Researcher: The target is zinc finger protein 853-like from Procambarus clarkii, possibly a single domain of it: MEEQVAVLVEQPNFGEIKDLKKSGLLYMAKKLNLTVSRRMLKGQLVRVIVTHLVEEEKLDEEWLEELEEESSDQLAILKLEIESKLEMAKLEAAKQRLEMQNHQKQLELEIQQQMLEAQNQQKQLEIEAQNQQKQVELEAQSRRIEAQL

The starting design is a 70-residue minibinder: QNEEFEESFFEFDYYDIQIFIQFLQVLLEIYKEAKKVIENSFGDEEALEAFREQLREALEEFIEDFREAQ

Backbone model:
């Protein structure tokens, strides 16, 4: 890594600088006596280094323009990807909630059916009780008629 | 003093909580992915903060939609 950076300081190459890891970028900035911090992101470090090298006429200004355009394109793509993933997550959550609501509705209908069945059983028992009472009355009336004989 | 609030809180459906937790896990995965891309390629702290705020807004919208569907 130190040897690679040493070569880049003497013979700058935009592609190789851009592909350095953060530690390499920090080391290169130190070798160029640039004011940087460990809190800076890789993009910030690359921009500082490339800007300095362009000011020193060791890199063509065209590469700084390329860096800005690539950064803008990558951020736009990332934004679209995030929006798509968020929308898919919202749709999945809505789907799961609808499935749960449908399950709850099915349970409610089953309970309603059980209640109707219980009501029908109660009606049947009432009809049977009425029929038994009518049978007792008919039997009592029949015995009364037989006794008159 | 807030019996209506306490009753609503205890009536929170277990399945609603699970759906909410799953959404939070997706947000965390999206944040980790976005942070990695921004840190490695082209972002600065302003870009990272913008995406963090985007995820915060998505969570607030999800919570609002979640309450309205109850």
């Amino acid at each position: 890594m130190e040897e690679q950076v040493a070569v880049l300081v003497e013979q700058p190459n935009f592609g190789e600088i851009k592909d350095l890891k953060k530690s390499g970028l920090l080391y290169m900035a130190k070798k160029l006596n640039l004011t940087v911090s460990r809190r800076m992101l890789k993009g910030q470090l690359v921009r500082v280094i490339v800007t300095h090298l362009v000011e020193e006429e060791k890199l063509d200004e065209e590469w700084l323009e390329e860096l800005e355009e690539e950064s803008s394109d990558q951020l736009a793509i990332l934004k679209l990807e995030i929006e798509s993933k968020l929308e898919m997550a919202k749709l999945e959550a809505a789907k799961q909630r609808l499935e749960m609501q449908n399950h709850q509705k099915q349970l409610e209908l089953e309970i309603q059916q059980q209640m109707l069945e219980a009501q029908n059983q109660q009606k049947q028992l009432e009809i049977e009780a009425q029929n038994q009472q009518k049978q007792v009355e008919l039997e009592a009336q029949s015995r009364r008629i037989e006794a008159q004989l | 003093q807030n019996e209506e609030f306490e009753e609503s809180f205890f009536e929170f459906d277990y399945y609603d909580i699970q759906i909410f937790i799953q959404f939070l896990q997706v947000l965390l995965e999206i944040y980790k992915e976005a942070k990695k891309v921004i840190e490695n390629s082209f972002g600065d702290e302003e870009a990272l903060e913008a995406f963090r705020e985007q995820l915060r807004e998505a969570l607030e919208e999800f919570i609002e939609d979640f309450r309205e569907a109850q």

Where does it sit?

Modeller: Its two helices lie along a helical stretch of the target, from about Ser71 to Gln104. They cover the target's Leu75, Leu78, Ile82, Leu86, Ala89 and Ala93 and form salt bridges with its Lys85, Lys90 and Arg97. The binder's connecting loop lies near target Ser71 and Gln44. Every structure and outcome here is a prediction, with no measured affinity behind it.

Researcher: Mutations are always in the binder, and the partners we name are the target's. What about p.Asp16Asn with p.Leu27Ile? Asp16 forms a salt bridge with Arg97, and Leu27 grazes Leu86.

Modeller: The prediction is level, so the starting design stays. Asn16 gives up the bridge and only brushes Met100, while Ile27 still grazes Leu86. That bridge appears dispensable.

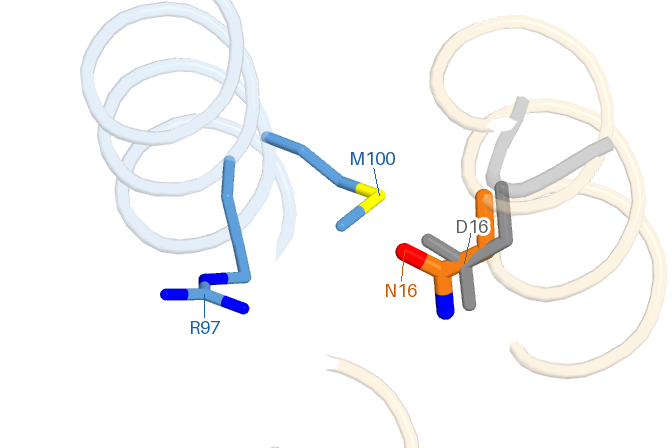
Mutation p.Asp16Asn near Arg97 and Met100, with the old side chain gray, the new one orange and target residues blue. The close-ups each come from a single predicted structure, whose polar contacts are dashed; only those that persist from model to model count as bonds in the text.

Researcher: And p.Val37Lys with p.Gly43Leu? Val37 rests on Leu78, and Gly43, in the loop, skims the target's Leu41, Gly43 and Gln44.

Modeller: A predicted gain, and this becomes the working design. Lys37 pairs with Glu81, despite the like charge of Lys85 nearby, and Leu43 lies against Ser71, Gln74 and Leu75. Either the new salt bridge or the extra buried surface could be responsible.

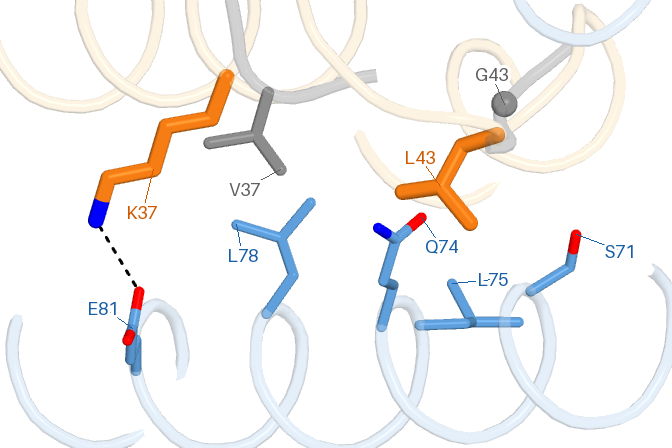
Mutations p.Gly43Leu and p.Val37Lys with target Ser71, Gln74, Leu75, Leu78 and Glu81.

Researcher: What of p.Phe23Asn with p.Ala47Met? Phe23 covers Ala89 and Lys90, while Ala47, in the second helix, just reaches Leu75.

Modeller: They bring a large predicted loss. The binder has no dependable placement, so contacts cannot show which mutation is responsible.

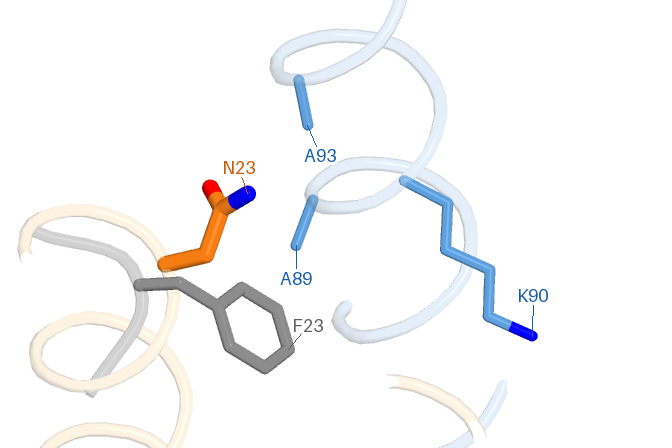
Mutation p.Phe23Asn with target Ala89, Lys90 and Ala93.

Researcher: Suppose p.Phe23Asn comes with p.Ile19Asn instead? Ile19 sits against Ala93, Gln96 and Arg97.

Modeller: Again the predicted loss is large, with no reliable arrangement of the complex. Making two neighbouring hydrophobic positions polar may remove too much of the first helix's contact surface.

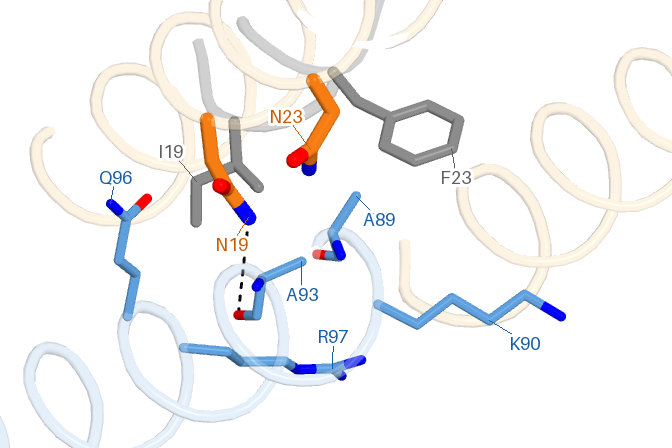
Mutations p.Ile19Asn and p.Phe23Asn with target Ala89, Lys90, Ala93, Gln96 and Arg97.

Researcher: And p.Phe23Leu, at that same Ala89 contact, with p.Gln70Leu? The binder's terminal Gln70 has no lasting partner.

Modeller: The pair gives a large predicted loss. The binder shifts, putting Leu23 on Ala93 and Leu70 faintly against Arg97, while Val26 leaves Ala89 and Ile38 leaves Leu78. Keeping position 23 hydrophobic is evidently not enough in this pairing.

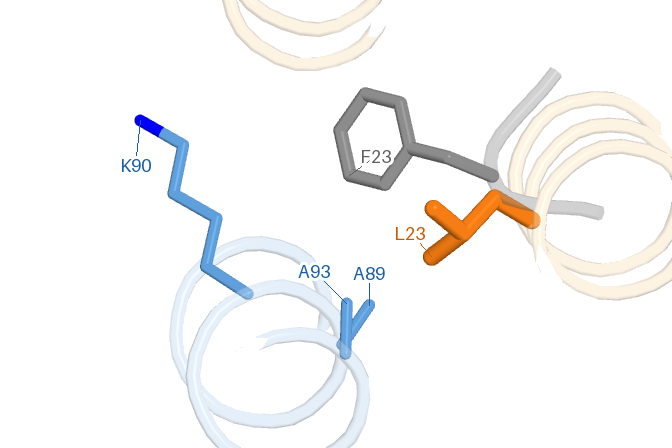
Mutation p.Phe23Leu with target Ala89, Lys90 and Ala93.

Researcher: How about p.Ser41Leu with p.Phe66Tyr? Ser41 lightly touches the target's Lys42, Gly43 and Gln74, and Phe66 now just brushes Arg97.

Modeller: That is a predicted loss. Leu41 settles on Gln74, but the binder's Leu43 loses that residue and Asp44 loses Gln44. Tyr66 still only brushes Arg97. The added bulk may displace the loop's existing contacts.

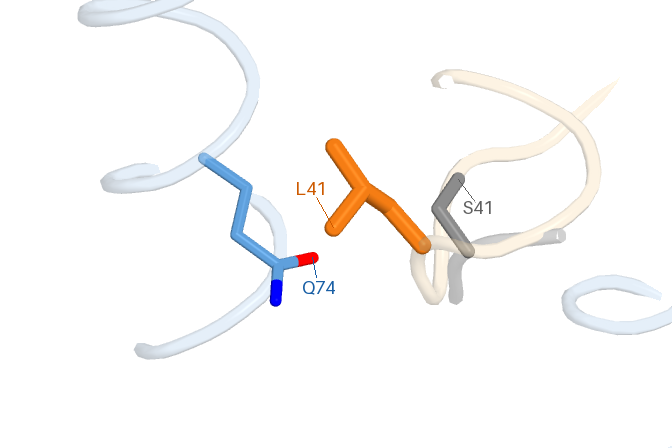
Mutation p.Ser41Leu with target Gln74.

Researcher: What if p.Phe23Asn is paired with p.Phe51Leu? Phe23 still covers Ala89 and Lys90, and Phe51 leans on Ile82.

Modeller: This gives a predicted gain, and both mutations enter the working design. Leu51 nestles against Leu75 and Leu78, the binder's Ala47 regains Leu75, and its Ser41 forms a backbone hydrogen bond with target Gly43. Asn23 hardly reaches Ala89. Leucine may seat the second helix better, though neither mutation is isolated. Asn23 was in two losing designs, so its effect seems to depend on its company.

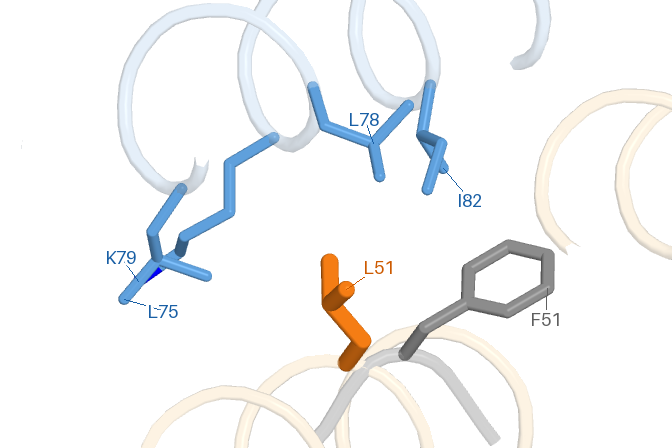
Mutation p.Phe51Leu with target Leu75, Leu78, Lys79 and Ile82.

Researcher: Glu33 and Glu61 form salt bridges with Lys85 and Lys90. What do p.Glu33Asp and p.Glu61Asp do?

Modeller: The prediction hardly moves, and the glutamates stay. Asp33 keeps its bridge but sits near Glu81's like charge, while the shorter Asp61 scarcely reaches Lys90. The Lys90 bridge seems to contribute little.

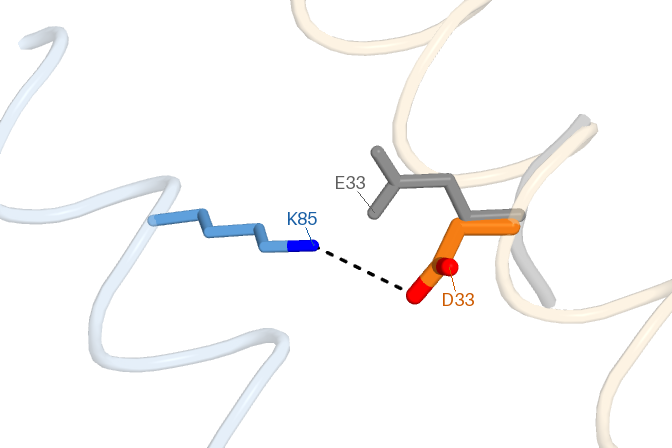
Mutation p.Glu33Asp with target Lys85.

Researcher: And p.Phe42Ser with p.Leu51Phe? Leu51 holds Leu75 and Leu78. The loop's Phe42 lies among the target's Lys18, Gly43, Val46, Leu67 and Glu70, with backbone hydrogen bonds to Arg47, Ser71 and Gln74.

Modeller: A large predicted loss follows. Ser42 hydrogen-bonds to Ser71 and Gln74 but cannot fill the ring's space, and Phe51 returns to Ile82. Several first-helix contacts also go. Both changes plausibly cost hydrophobic fit.

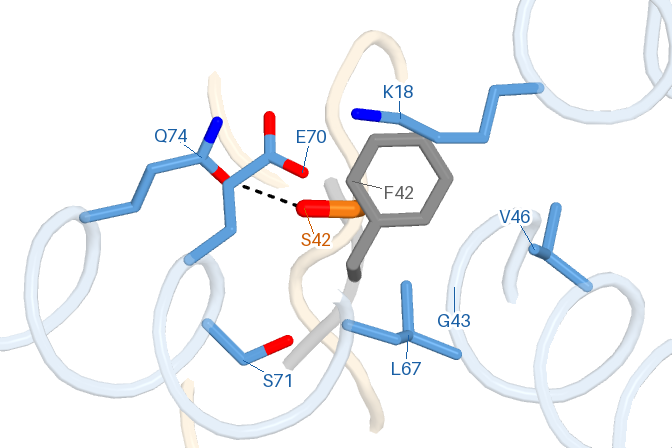
Mutation p.Phe42Ser with target Lys18, Gly43, Val46, Leu67, Glu70, Ser71 and Gln74.

Researcher: What about p.Tyr15Arg with p.Ala34Met? Tyr15 rests on Met100, and Ala34 has no consistent contact.

Modeller: The working design takes both, on a predicted gain. Arg15 still lies against Met100, as its long hydrocarbon stem allows, and Met34 just grazes Ile82. These small contact changes don't explain the gain.

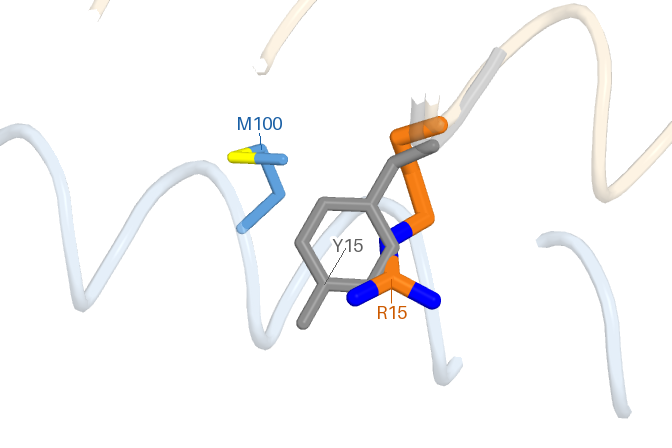
Mutation p.Tyr15Arg with target Met100.

Researcher: And p.Phe42Asn with p.Glu61Asp? Phe42 fills its pocket by Lys18 and Val46, and Glu61 pairs with Lys90.

Modeller: Here the predicted loss is large. Asn42 keeps only a backbone hydrogen bond to Gln74, and Asp61 has no stable partner. Since Asp61 was tolerated earlier, the missing ring is the likelier cause.

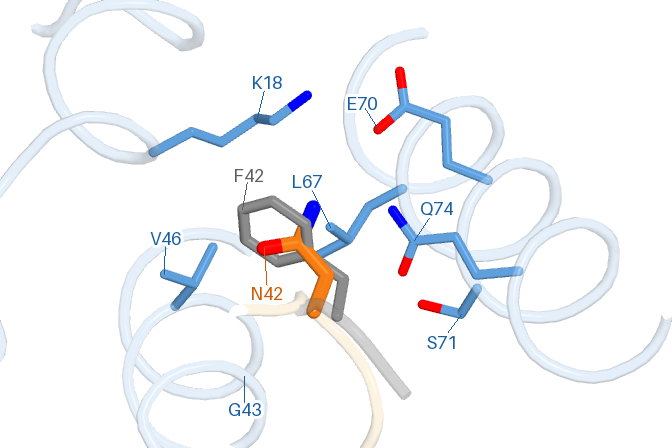
Mutation p.Phe42Asn with target Lys18, Gly43, Val46, Leu67, Glu70, Ser71 and Gln74.

Researcher: How does p.Glu4Phe with p.Leu51Tyr fare? Glu4 makes no regular contact, and Leu51 sits on Leu75 and Leu78.

Modeller: It shows a large predicted loss, and the binder's position becomes uncertain. Tyrosine may be too bulky or polar for that leucine patch, but Phe4 could also matter.

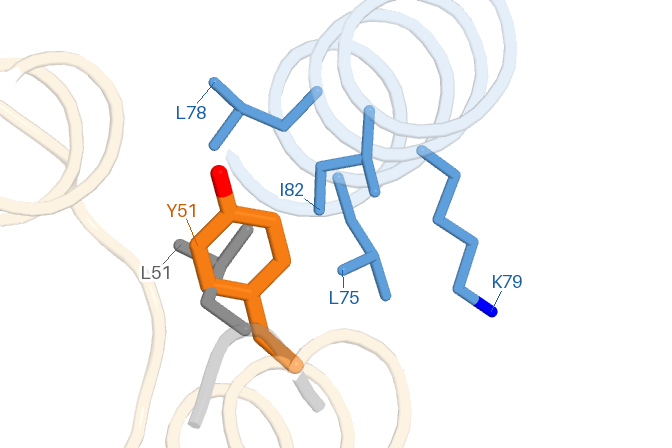
Mutation p.Leu51Tyr with target Leu75, Leu78, Lys79 and Ile82.

Researcher: What about p.Asn23Phe with p.Ser41Ile? Asn23 skims Ala89, and Ser41 skims the target's Gly43 and Gln74.

Modeller: The outcome is a large predicted loss. Phe23 recovers Ala89 and Lys90, and Ile41 presses on Ser71 and Gln74. However, the binder's Phe42 and Leu43 lose Gln74, and Asp44 loses its backbone bond to Ser71. As with Leu41, a larger side chain may crowd the loop.

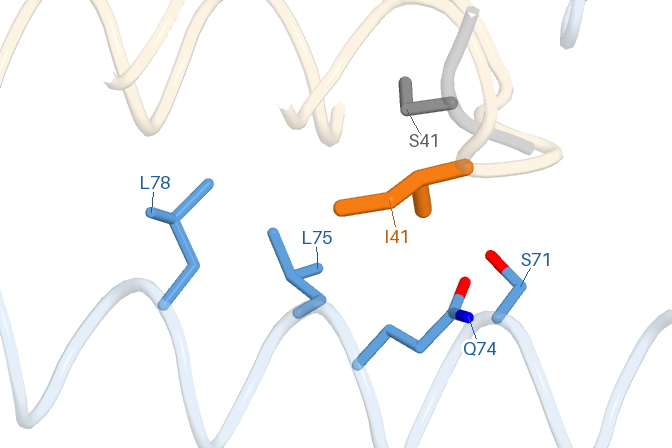
Mutation p.Ser41Ile with target Ser71, Gln74, Leu75 and Leu78.

Researcher: And p.Arg15Lys with p.Phe42Tyr? Arg15 lies on Met100, and Phe42 occupies its pocket.

Modeller: No real change is predicted, so neither is kept. Lys15 touches Gln96 and Met100, while Tyr42 preserves the ring's contacts and adds Leu67. The pocket appears to accept either aromatic residue.

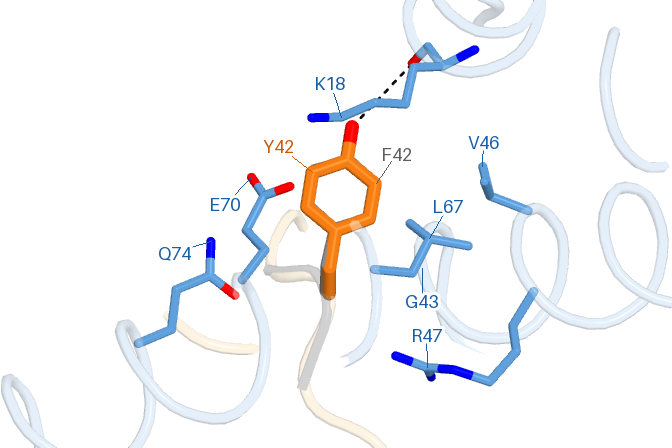
Mutation p.Phe42Tyr with target Lys18, Gly43, Val46, Arg47, Leu67, Glu70 and Gln74.

Researcher: What of p.Asp44Leu with p.Glu61Tyr? Asp44 rests against Arg47 and hydrogen-bonds to Ser71 through both backbone and side chain. Glu61 pairs with Lys90.

Modeller: The prediction is about even, and the working design stands. Leu44 keeps the backbone bond and lies against Arg47, Glu68 and Ser71, while Tyr61 lies along Lys90. Nonpolar contact may compensate for the lost polar bonds.

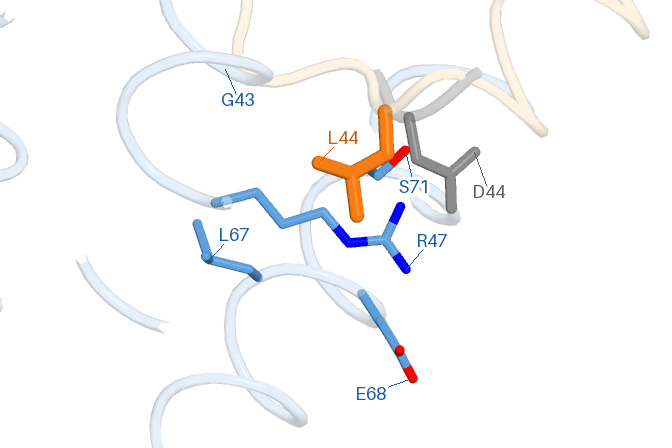
Mutation p.Asp44Leu with target Gly43, Arg47, Leu67, Glu68 and Ser71.

Researcher: And p.Gln22Asp with p.Phe42Arg? Gln22 hydrogen-bonds to Gln96, and Phe42 sits by Lys18 and Val46.

Modeller: Together they produce a large predicted loss. Asp22 loses Gln96. Arg42 reaches Lys18's backbone but brings positive charge close to target Lys18 and Lys42. Repulsion and the missing ring probably both hurt, though Asp22 may share the blame.

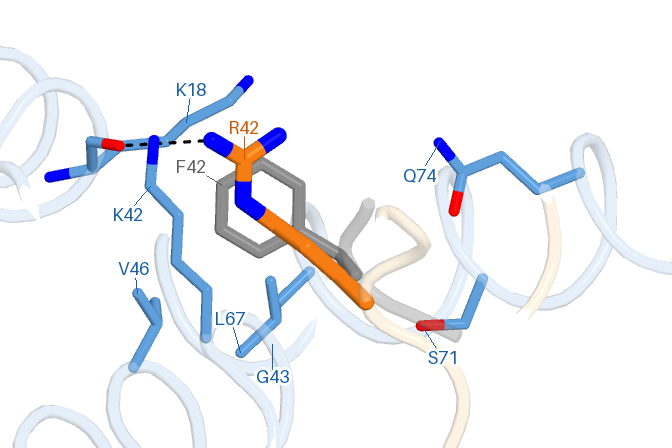
Mutation p.Phe42Arg with target Lys18, Lys42, Gly43, Val46, Leu67, Ser71 and Gln74.

Researcher: How about p.Leu43Phe with p.Phe62Leu? Leu43 contacts Gln74 and Leu75, and Phe62 contacts Leu86.

Modeller: A large loss is predicted. Phe43 extends to Leu78, which the binder's Lys37 stops resting on, and the loop's backbone bonds rearrange. Leu62 loses Leu86. Crowding at one position or a gap at the other could account for it.

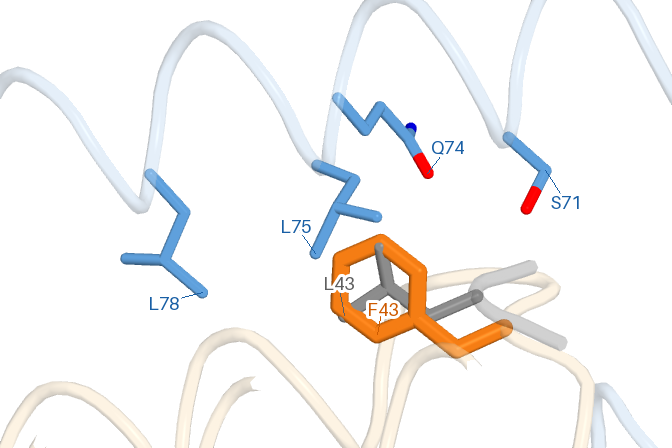
Mutation p.Leu43Phe with target Ser71, Gln74, Leu75 and Leu78.

Researcher: And p.Asn23Gln with p.Phe42Asn, from the faint Ala89 contact and the filled pocket?

Modeller: That comes out as a predicted loss. Gln23 only brushes Ala89 and Ala93. Asn42 hydrogen-bonds to Glu70 and Gln74, but polar bonds again seem a poor substitute for the ring.

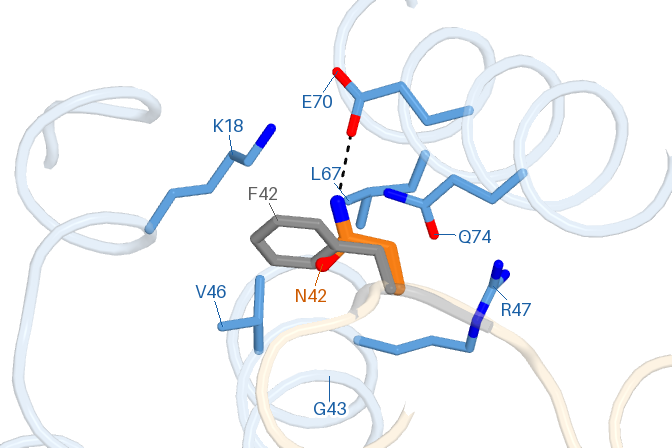
Mutation p.Phe42Asn with target Lys18, Gly43, Val46, Arg47, Leu67, Glu70 and Gln74.

Researcher: What about p.Gln22Leu with p.Leu51Tyr? Gln22 bonds to Gln96, and Leu51 covers Leu75 and Leu78.

Modeller: They lead to a large predicted loss. Leu22 cannot make that hydrogen bond. Tyr51 adds Ile82, yet the binder's Ile30 loses Ile82, Val26 loses Ala89 and Ile19 loses Arg97. The ring may push the first helix off its seat, although its effect is not isolated.

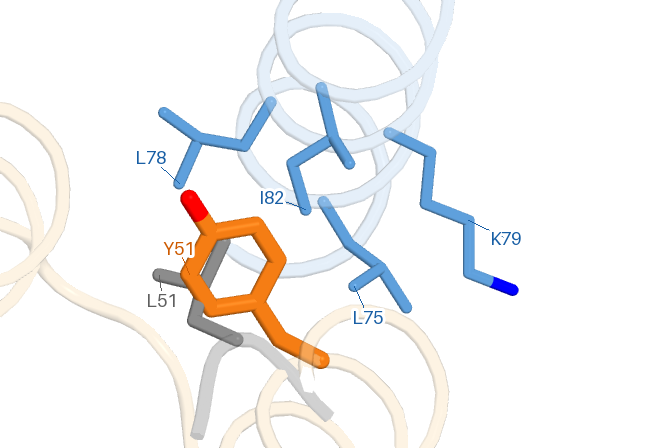
Mutation p.Leu51Tyr with target Leu75, Leu78, Lys79 and Ile82.

Researcher: Which design is best overall?

Modeller: The one carrying p.Tyr15Arg, p.Phe23Asn, p.Ala34Met, p.Val37Lys, p.Gly43Leu and p.Phe51Leu. It is a large predicted gain over the start, with a confidently modelled interface: QNEEFEESFFEFDYRDIQIFIQNLQVLLEIYKEMKKKIENSFLDEEALEALREQLREALEEFIEDFREAQ

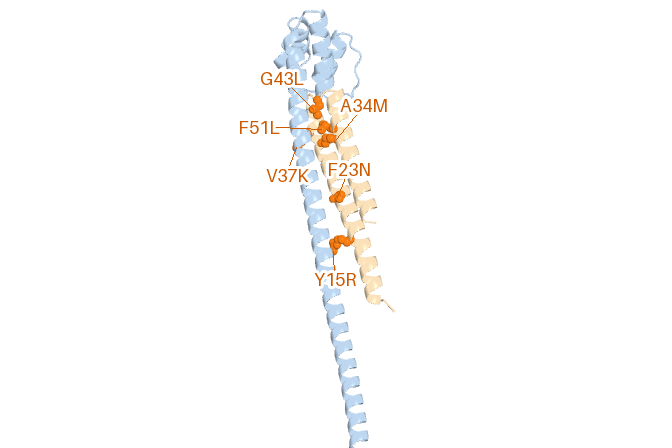
The final complex, with the target pale blue, the binder pale orange and side chains that differ from the start as orange spheres.

Researcher: So what does this target want from a binder?

Modeller: The predictions favor an aromatic ring at binder position 42, in the pocket by target Lys18 and Val46, and leucines at 43 and 51 against target Leu75. Along the helices, the binder's Ile19, Val26, Ile30, Leu55 and Phe62 supply hydrophobic cover. Its Lys37 and Glu33 complement target Glu81 and Lys85, and its Gln22 bonds to target Gln96. Binder positions 16, 44 and 61 look tolerant, while 23 depends on context.

They disfavor small polar or positively charged residues at 42, bulky hydrophobic ones at 41, and rings at 51 or possibly 43. Because the mutations came in pairs, these preferences are inferences, best supported at position 42.